The target is a bacterial nuclear transport factor 2 family protein.

Target sequence: MADHDATQLIDAYCAAWSEPDPGRRREILGGVWADGGTYTDPNVHAVGLDDLLAHIGSVVARRPGARVVRTSRVDVHHGLARFAWQVVQADGTALPEGLDLAEFTGDGRIRRIVGFFGPLAKA

Starting nanobody, numbered sequentially along the chain: QVQLVESGGGLVQPGGSLRLSCAASGFIFRIYSMNWVRQPPGKGLEWVSDISGGFGRTTYADSVEGRFTIIRDNDKKMVYLQMTSLKTEDTAVYYCARGKLPVEGGGGRGDFDYEGQGTQVTVSS

Folding the sequences together gives this model.
């Protein structure tokens, strides 16, 4: 997976989190999500497109007008990526940065997202 | 690298028909909205039509609605513009353009980040 291709997939993924219309959100995410792909963060584990869309829908409903923006390069090796992101609220306020790991299929879809919230703590 | 190559332009009489083609490469075609824009002689760019990446939802400028049809083929990475009932004011260089963000087109005035070299359409008696 080339860095350019991974960035396109991740930006579409973030666009799905930023899309208030459920039909458009399904269309965007369905274009990049692998069959049976999983999303995991500290609060939820979603399996498959429908499960993830239901979760995103509930989050978007609680944050009307918010967007998810990628705030780092997408670093890729061996079909794995890392990237940072922020929620930018409707009034322009950016929430603390999150960090995600992504895994891609050979045919260029996201098979797994694992996310963590907030900055890394020092040892 | 992103490439968009338009073809199919030509000289046609008013009331005639023409089909433009756009071959796309260098990006994940299925996830981007695609646009046709045009530049009439001595004028700036005018948005003509778009088609979304997912379900293929289409929108059109008022001036071409009912006469032009945008079509995409994700397997072949192609976009087409089927033009009918052509008028002299349709004379322009037509460009295929990729949407700036992998979101569906809507409202008819979307941003785009890459465009091809264009193909000339001349509608003249």
């Amino acid at each position: 997976m080339a860095d350019h291709d991974a960035t396109q997939l991740i930006d579409a993924y973030c666009a799905a989190w930023s899309e208030p219309d459920p039909g458009r959100r399904r269309e965007i995410l369905g274009g990049v999500w692998a069959d049976g792909g999983t999303y995991t963060d500290p609060n939820v584990h979603a399996v498959g497109l429908d499960d993830l869309l239901a979760h995103i829908g509930s989050v978007v409903a609680r944050r009307p007008g918010a967007r998810v923006v990628r705030t780092s390069r997408v670093d890729v090796h061996h079909g794995l990526a890392r990237f940072a992101w922020q929620v930018v609220q409707a009034d322009g306020t950016a929430l603390p940065e999150g960090l995600d790991l992504a895994e891609f299929t050979g045919d260029g879809r996201i098979r797994r997202i694992v996310g963590f919230f907030g900055p890394l703590a020092k040892a | 690298q992103v490439q968009l190559v338009e073809s199919g332009g030509g000289l046609v009489q008013p009331g005639g028909s023409l089909r433009l083609s756009c071959a796309a490469s260098g990006f994940i075609f299925r996830i981007y909205s695609m646009n046709w824009v045009r530049q009439p002689p001595g004028k700036g760019l005018e948005w003509v039509s778009d088609i979304s990446g997912g379900f293929g939802r289409t929108t059109y400028a008022d001036s071409v609605e009912g006469r032009f049809t945008i079509i995409r083929d994700n397997d072949k990475k192609m976009v087409y513009l089927q033009m009918t009932s052509l008028k002299t004011e349709d004379t322009a260089v037509y460009y295929c353009a990729r949407g700036k963000l992998p979101v569906e087109g809507g409202g008819g005035r979307g941003d785009f980040d890459y465009e091809g070299q264009g193909t000339q359409v001349t509608v003249s008696s």

All structures and binding effects described here are predicted by computation, not measured in a laboratory.

## Design 1: I28→K and R57→H

The nanobody binds about equally well with and without I28→K and R57→H: true or false? False; predicted binding is far worse with them.

Binder I28 lies against target D5, Q8 and L9, while R57 only grazes the target. The variant finds no reliable placement. Putting a charge beside nonpolar L9 may be costly, but the two changes cannot be judged separately.

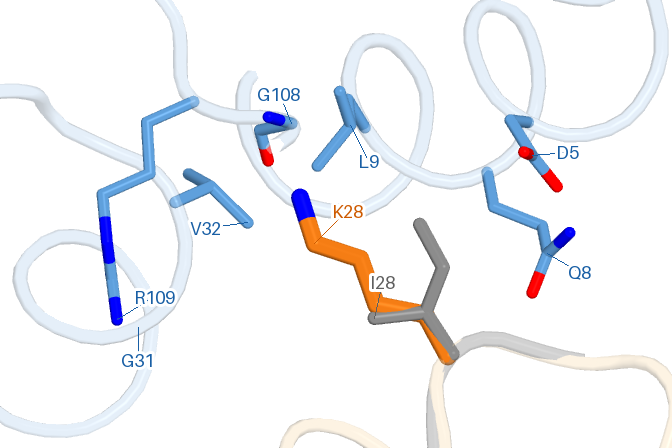
I28→K overlaid on the earlier pose, with the old side chain gray, the new one orange and target residues, including D5, Q8 and L9, blue. Each close-up shows one of several predicted models, with close polar atoms joined by dashes; the text goes by what most predictions agree on, which may be fewer bonds.

## Design 2: G54→T and E104→V

Do G54→T and E104→V strengthen or weaken the complex? They are predicted to strengthen it, and this becomes the working design.

Glycine hardly reaches target E27, whereas threonine rests against it and adds hydrogen bonds. Binder position 104 gives up a faint contact with target R24. The new bonds are a plausible cause, though removing the glutamate may also help.

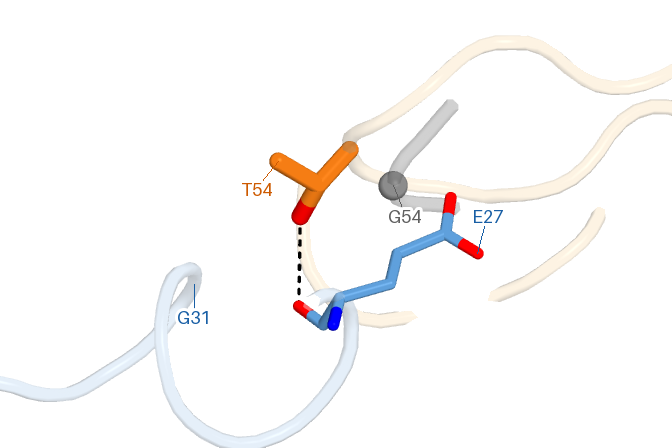
G54→T beside target E27 and G31.

## Design 3: I28→Y

Would you expect I28→Y to destabilise the complex? Yes, the predicted loss is large.

Isoleucine's fit against target D5, Q8 and L9, with its backbone hydrogen bond to Q8, gives way to an uncertain binding arrangement. The larger ring is probably harder to accommodate.

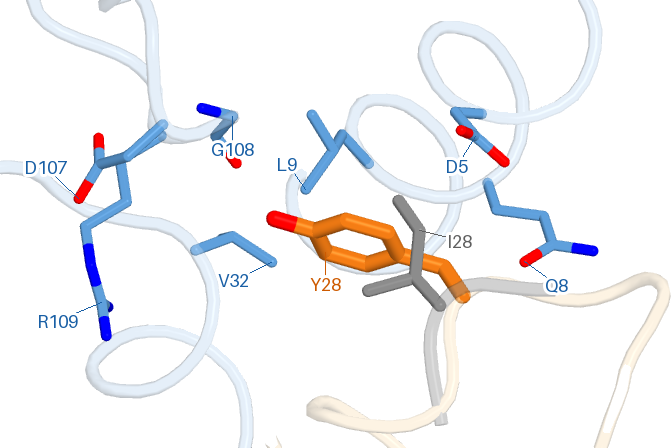
I28→Y near target D5, Q8 and L9.

## Design 4: R30→G

R30→G leaves binding about the same: true or false? False; computed binding is much weaker.

Binder R30 hydrogen-bonds to the backbone of target G31 and G108, and with glycine no convincing complex forms. Those bonds apparently outweigh any repulsion from nearby target R109.

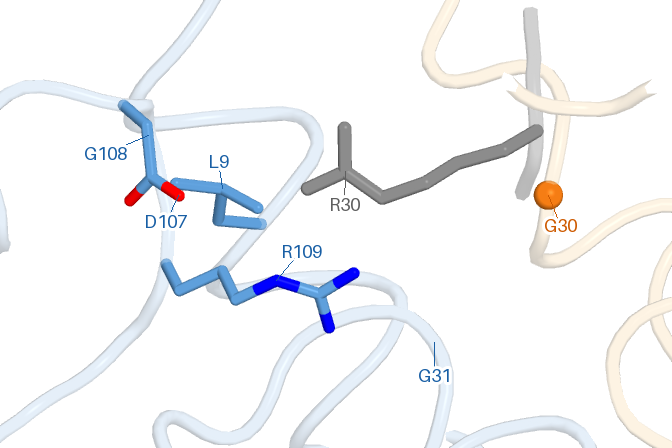
R30→G with target G31, G108 and R109.

## Design 5: T54→V and F55→R

Is the complex stronger or weaker with T54→V and F55→R? Weaker, the prediction says.

Both positions still touch target E27 but lose their hydrogen bonds to it. Valine has threonine's shape without its hydroxyl, and arginine puts a positive charge beside target R26, where the ring rested. Either could hurt.

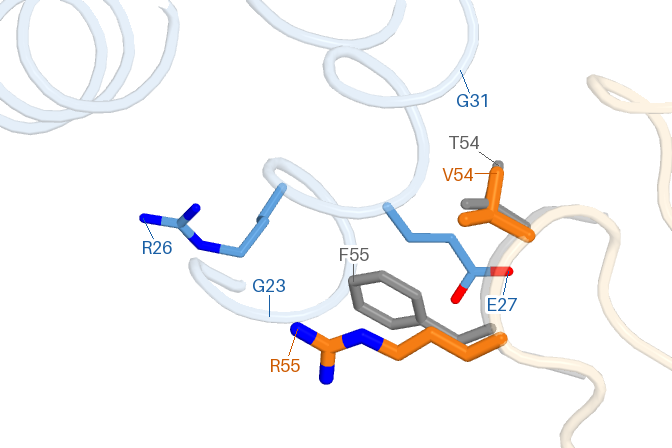
T54→V and F55→R near target R26 and E27.

## Design 6: F27→S and I31→M

Should F27→S with I31→M destabilise the complex? Yes, modelled stability falls sharply.

Binder I31 leans on target Q8, which F27 only brushes, and the variant has no dependable placement. Methionine may fit poorly, or the lost ring may support the binder's own loop.

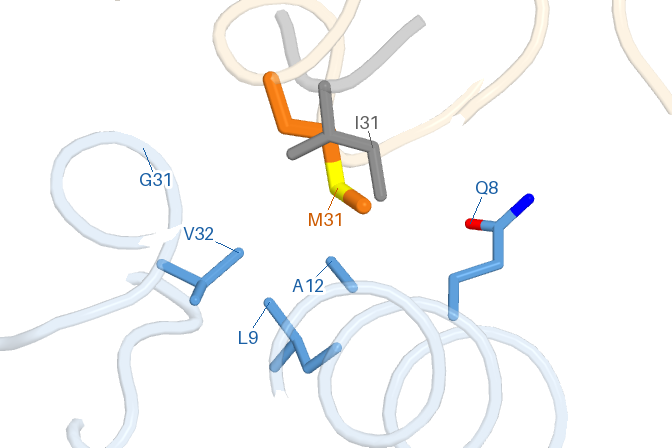
I31→M among target Q8, L9 and V32.

## Design 7: P102→G

The P102→G variant and the working design bind about equally: true or false? False; the variant is predicted to bind far better and becomes the working design.

Proline's contacts with target A15 and I28 mostly vanish, but binder V104 now settles against target R24, E27 and I28. Glycine's flexible backbone probably lets the loop bring valine into place.

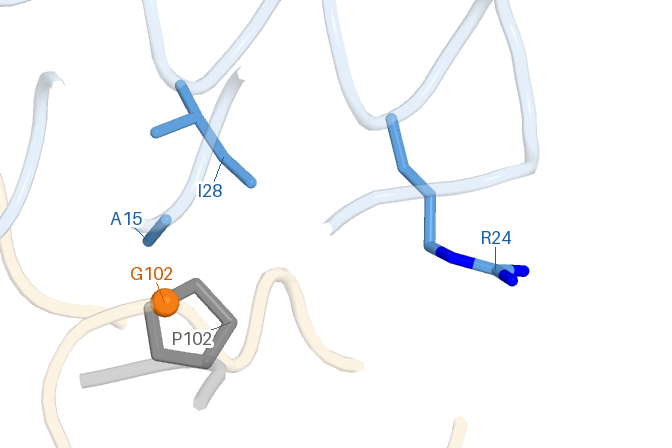
P102→G with target A15, R24 and I28.

## Design 8: T54→S and L101→H

Do T54→S and L101→H tighten or loosen binding? They loosen it greatly in the prediction.

Serine keeps only a backbone hydrogen bond to target E27, and histidine loses leucine's hold on target Q8, D11 and A12. Binder V103 also replaces V104 against target I28. Both changes reduce nonpolar contact, a likely source of the loss.

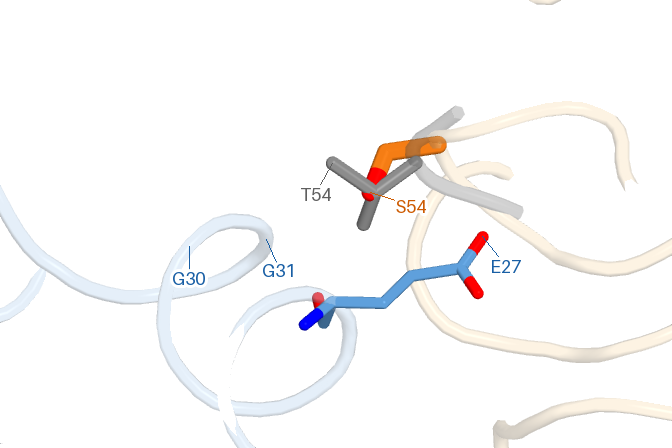
T54→S beside target E27, G30 and G31.

## Design 9: R30→F

Would R30→F make the complex less stable? Yes, much less, by computation.

Phenylalanine removes the like charge near target R109, but its side chain cannot hydrogen-bond to the backbone of target G31 and G108. As with glycine, no clear binding arrangement emerges, suggesting that bulk cannot replace those bonds.

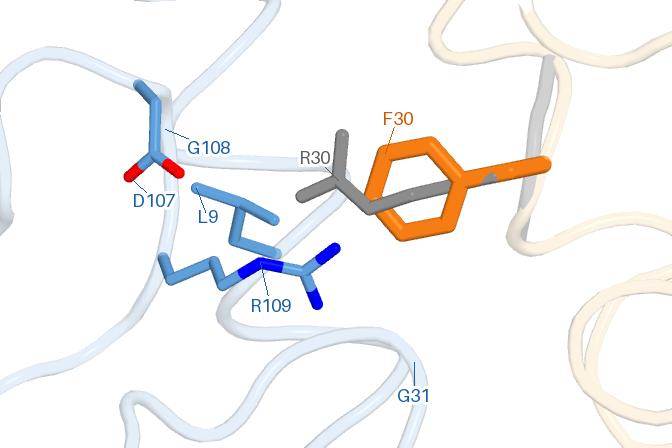
R30→F overlaid on the earlier pose, near target G31, G108 and R109.

## Design 10: G53→F and R57→T

G53→F with R57→T leaves binding roughly unchanged: true or false? True as predicted, so the working design stays.

Binder F53 gains contact with target E27 and I28 and a backbone hydrogen bond to E27, while position 57 loses a glancing touch. Binder I31 also reaches target G31. The contacts do not explain why no benefit follows.

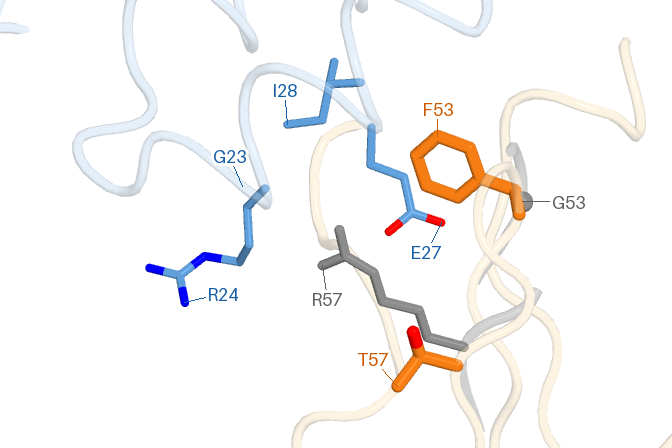
G53→F and R57→T near target R24, E27 and I28.

## Design 11: F27→Q and G53→F

Does pairing F27→Q with G53→F strengthen or weaken the complex? It weakens the modelled complex considerably.

Binder F53 again meets target E27 and I28, but T54 loses its backbone hydrogen bond to E27, and F55 leaves target R26. Binder position 27 still just skims target Q8. Since G53→F was tolerated with another partner, F27 may matter indirectly.

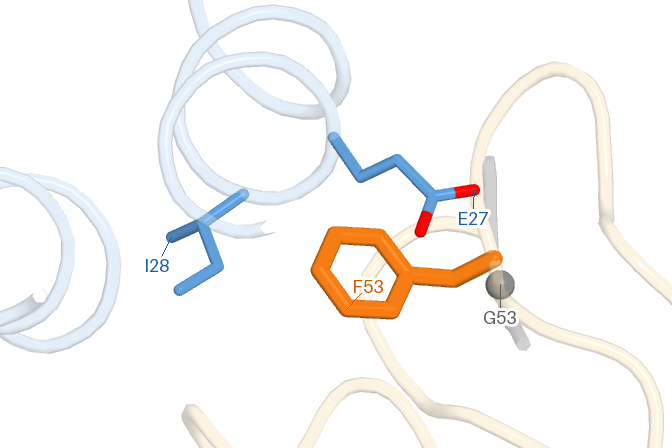
G53→F beside target E27 and I28.

## Design 12: I31→Y and L101→Y

Would you expect I31→Y and L101→Y to destabilise the complex? Yes, severely, according to the prediction.

Both original side chains touch target Q8, and L101 also covers target D11 and A12. With two tyrosines the binder cannot be placed reliably, perhaps because the rings crowd this helix.

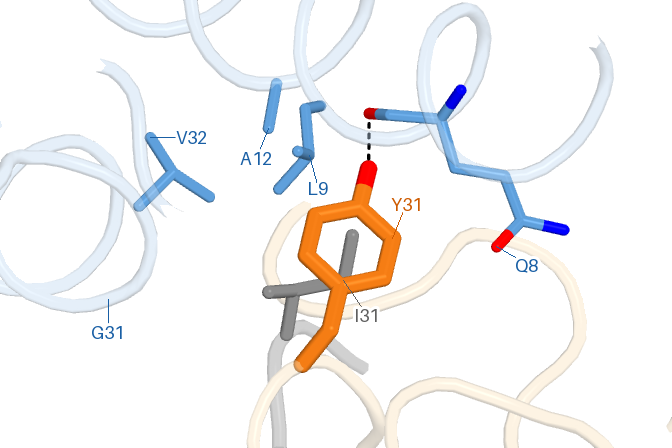
I31→Y among target Q8, A12 and V32.

## Design 13: I28→E and V104→Q

I28→E and V104→Q make little difference to binding: true or false? False; expected binding is far poorer.

Polar groups replace the nonpolar ones facing target D5, Q8 and L9 and target R24, E27 and I28, and no trustworthy complex results. Glutamate may also be repelled by target D5.

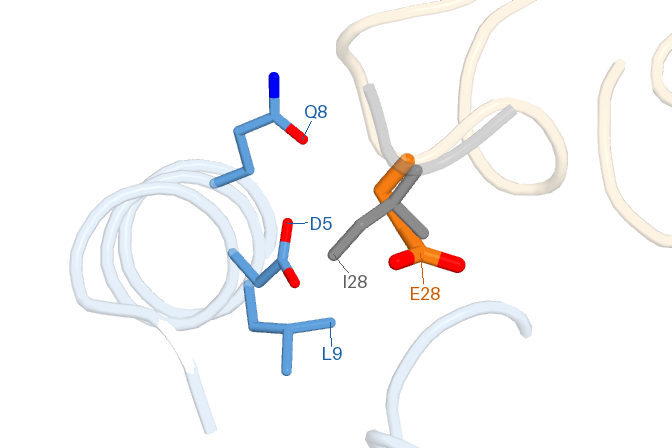
I28→E with target D5, Q8 and L9.

## Design 14: F55→D

Does F55→D strengthen or weaken the complex? It weakens predicted binding greatly.

The ring lies on target R26 and E27, whereas aspartate makes no lasting contact, possibly repelled by E27. The binder shifts, losing contacts with target D5 and Q8 even as its I31 reaches target G31.

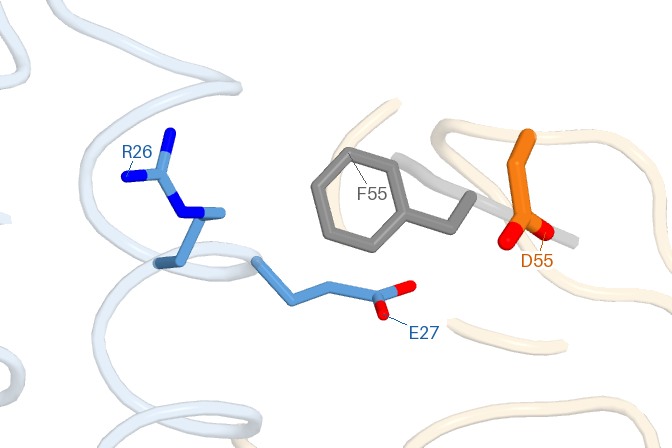
F55→D beside target R26 and E27.

## Design 15: S52→T and L101→I

Should S52→T and L101→I destabilise the complex? No, they are predicted to stabilise it, and both enter the working design.

Threonine keeps serine's hydrogen bond to target E27 and adds packing, while isoleucine retains target Q8, D11 and A12. Binder I31 gains contact with target V32, and binder G53 and T54 gain hydrogen bonds to target E27 and G31, respectively. Together, these small shape changes seem to improve the fit.

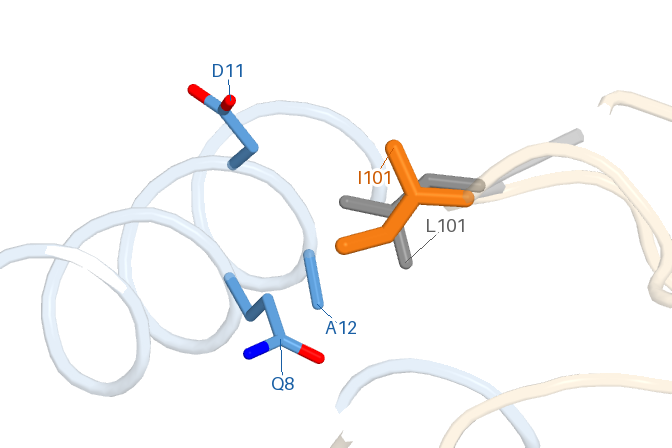
L101→I with target Q8, D11 and A12.

## Design 16: I101→D and V104→W

With I101→D and V104→W, binding stays about level: true or false? False; computed binding is far worse.

Tryptophan spreads across target D11, A12, A15 and I28, but aspartate loses isoleucine's contacts, perhaps repelled by D11. Binder G53 and T54 also lose backbone hydrogen bonds to target E27. One residue's wider reach need not improve the whole interface.

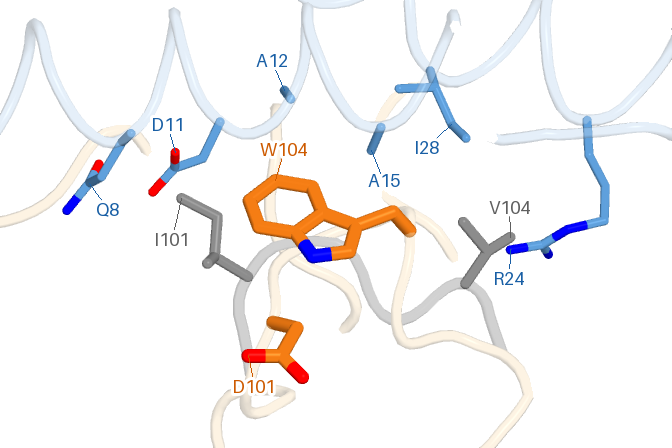
I101→D and V104→W near target D11, A15 and I28, with the old binder overlaid on the new pose.

## Design 17: G102→F

Does G102→F tighten or loosen binding? It loosens modelled binding substantially.

The ring meets target A15, but binder I101 leaves target Q8, and binder G53 and T54 each lose a hydrogen bond. As the comparison with proline suggests, this loop seems to sit best with glycine here.

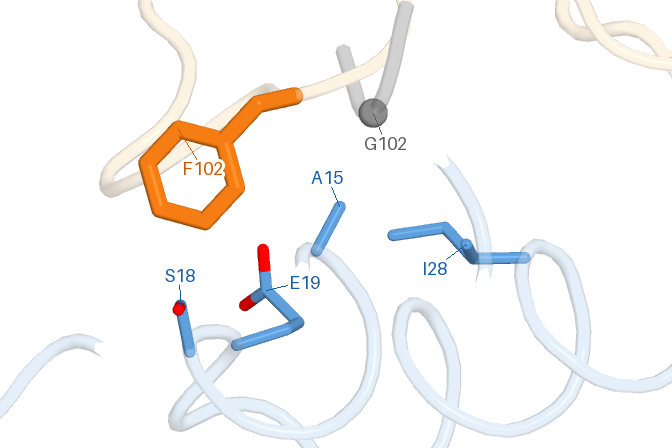
G102→F near target A15, S18 and I28.

## Design 18: I28→Y

Would I28→Y destabilise the complex in the present working design? Yes, predicted stability falls, though less steeply than in design 3.

Tyrosine keeps target Q8 and L9, loses D5, reaches H4 and G108, and hydrogen-bonds to the H4 backbone. Binder R30 adds a bond to the backbone of target D107. These contacts alone do not explain the loss.

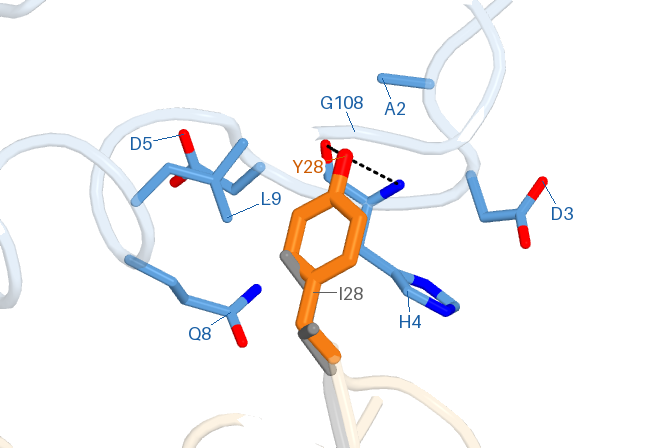
I28→Y among target H4, D5, Q8, L9 and G108.

## What the target wants

Design 15 is the best overall, with far better predicted binding than the start. It carries S52→T, G54→T, L101→I, P102→G and E104→V.

Its sequence: QVQLVESGGGLVQPGGSLRLSCAASGFIFRIYSMNWVRQPPGKGLEWVSDITGTFGRTTYADSVEGRFTIIRDNDKKMVYLQMTSLKTEDTAVYYCARGKIGVVGGGGRGDFDYEGQGTQVTVSS

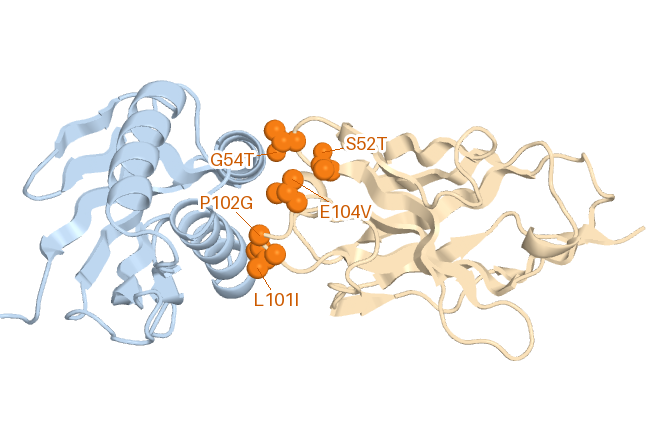
The final complex, with the target pale blue, the binder pale orange and side chains that differ from the start as orange spheres.

The predictions favor branched, nonpolar side chains at binder positions 28, 31 and 101, along the target helix bearing Q8, and arginine at 30 to bond with the target backbone. Binder Y32 also bonds to Q8, though it is never varied. Around target E27, they favor threonines at 52 and 54, combining hydrogen bonds with packing, and phenylalanine at 55. Glycine at 102 appears to let binder V104 reach target R24, E27 and I28.

They disfavor charged or polar replacements at the nonpolar contacts, tyrosine at 28, and proline or phenylalanine at 102. Rings at 31, 101 or 104 and removal of binder F27 also look risky, although that evidence, like much of the evidence on polarity, comes from paired changes.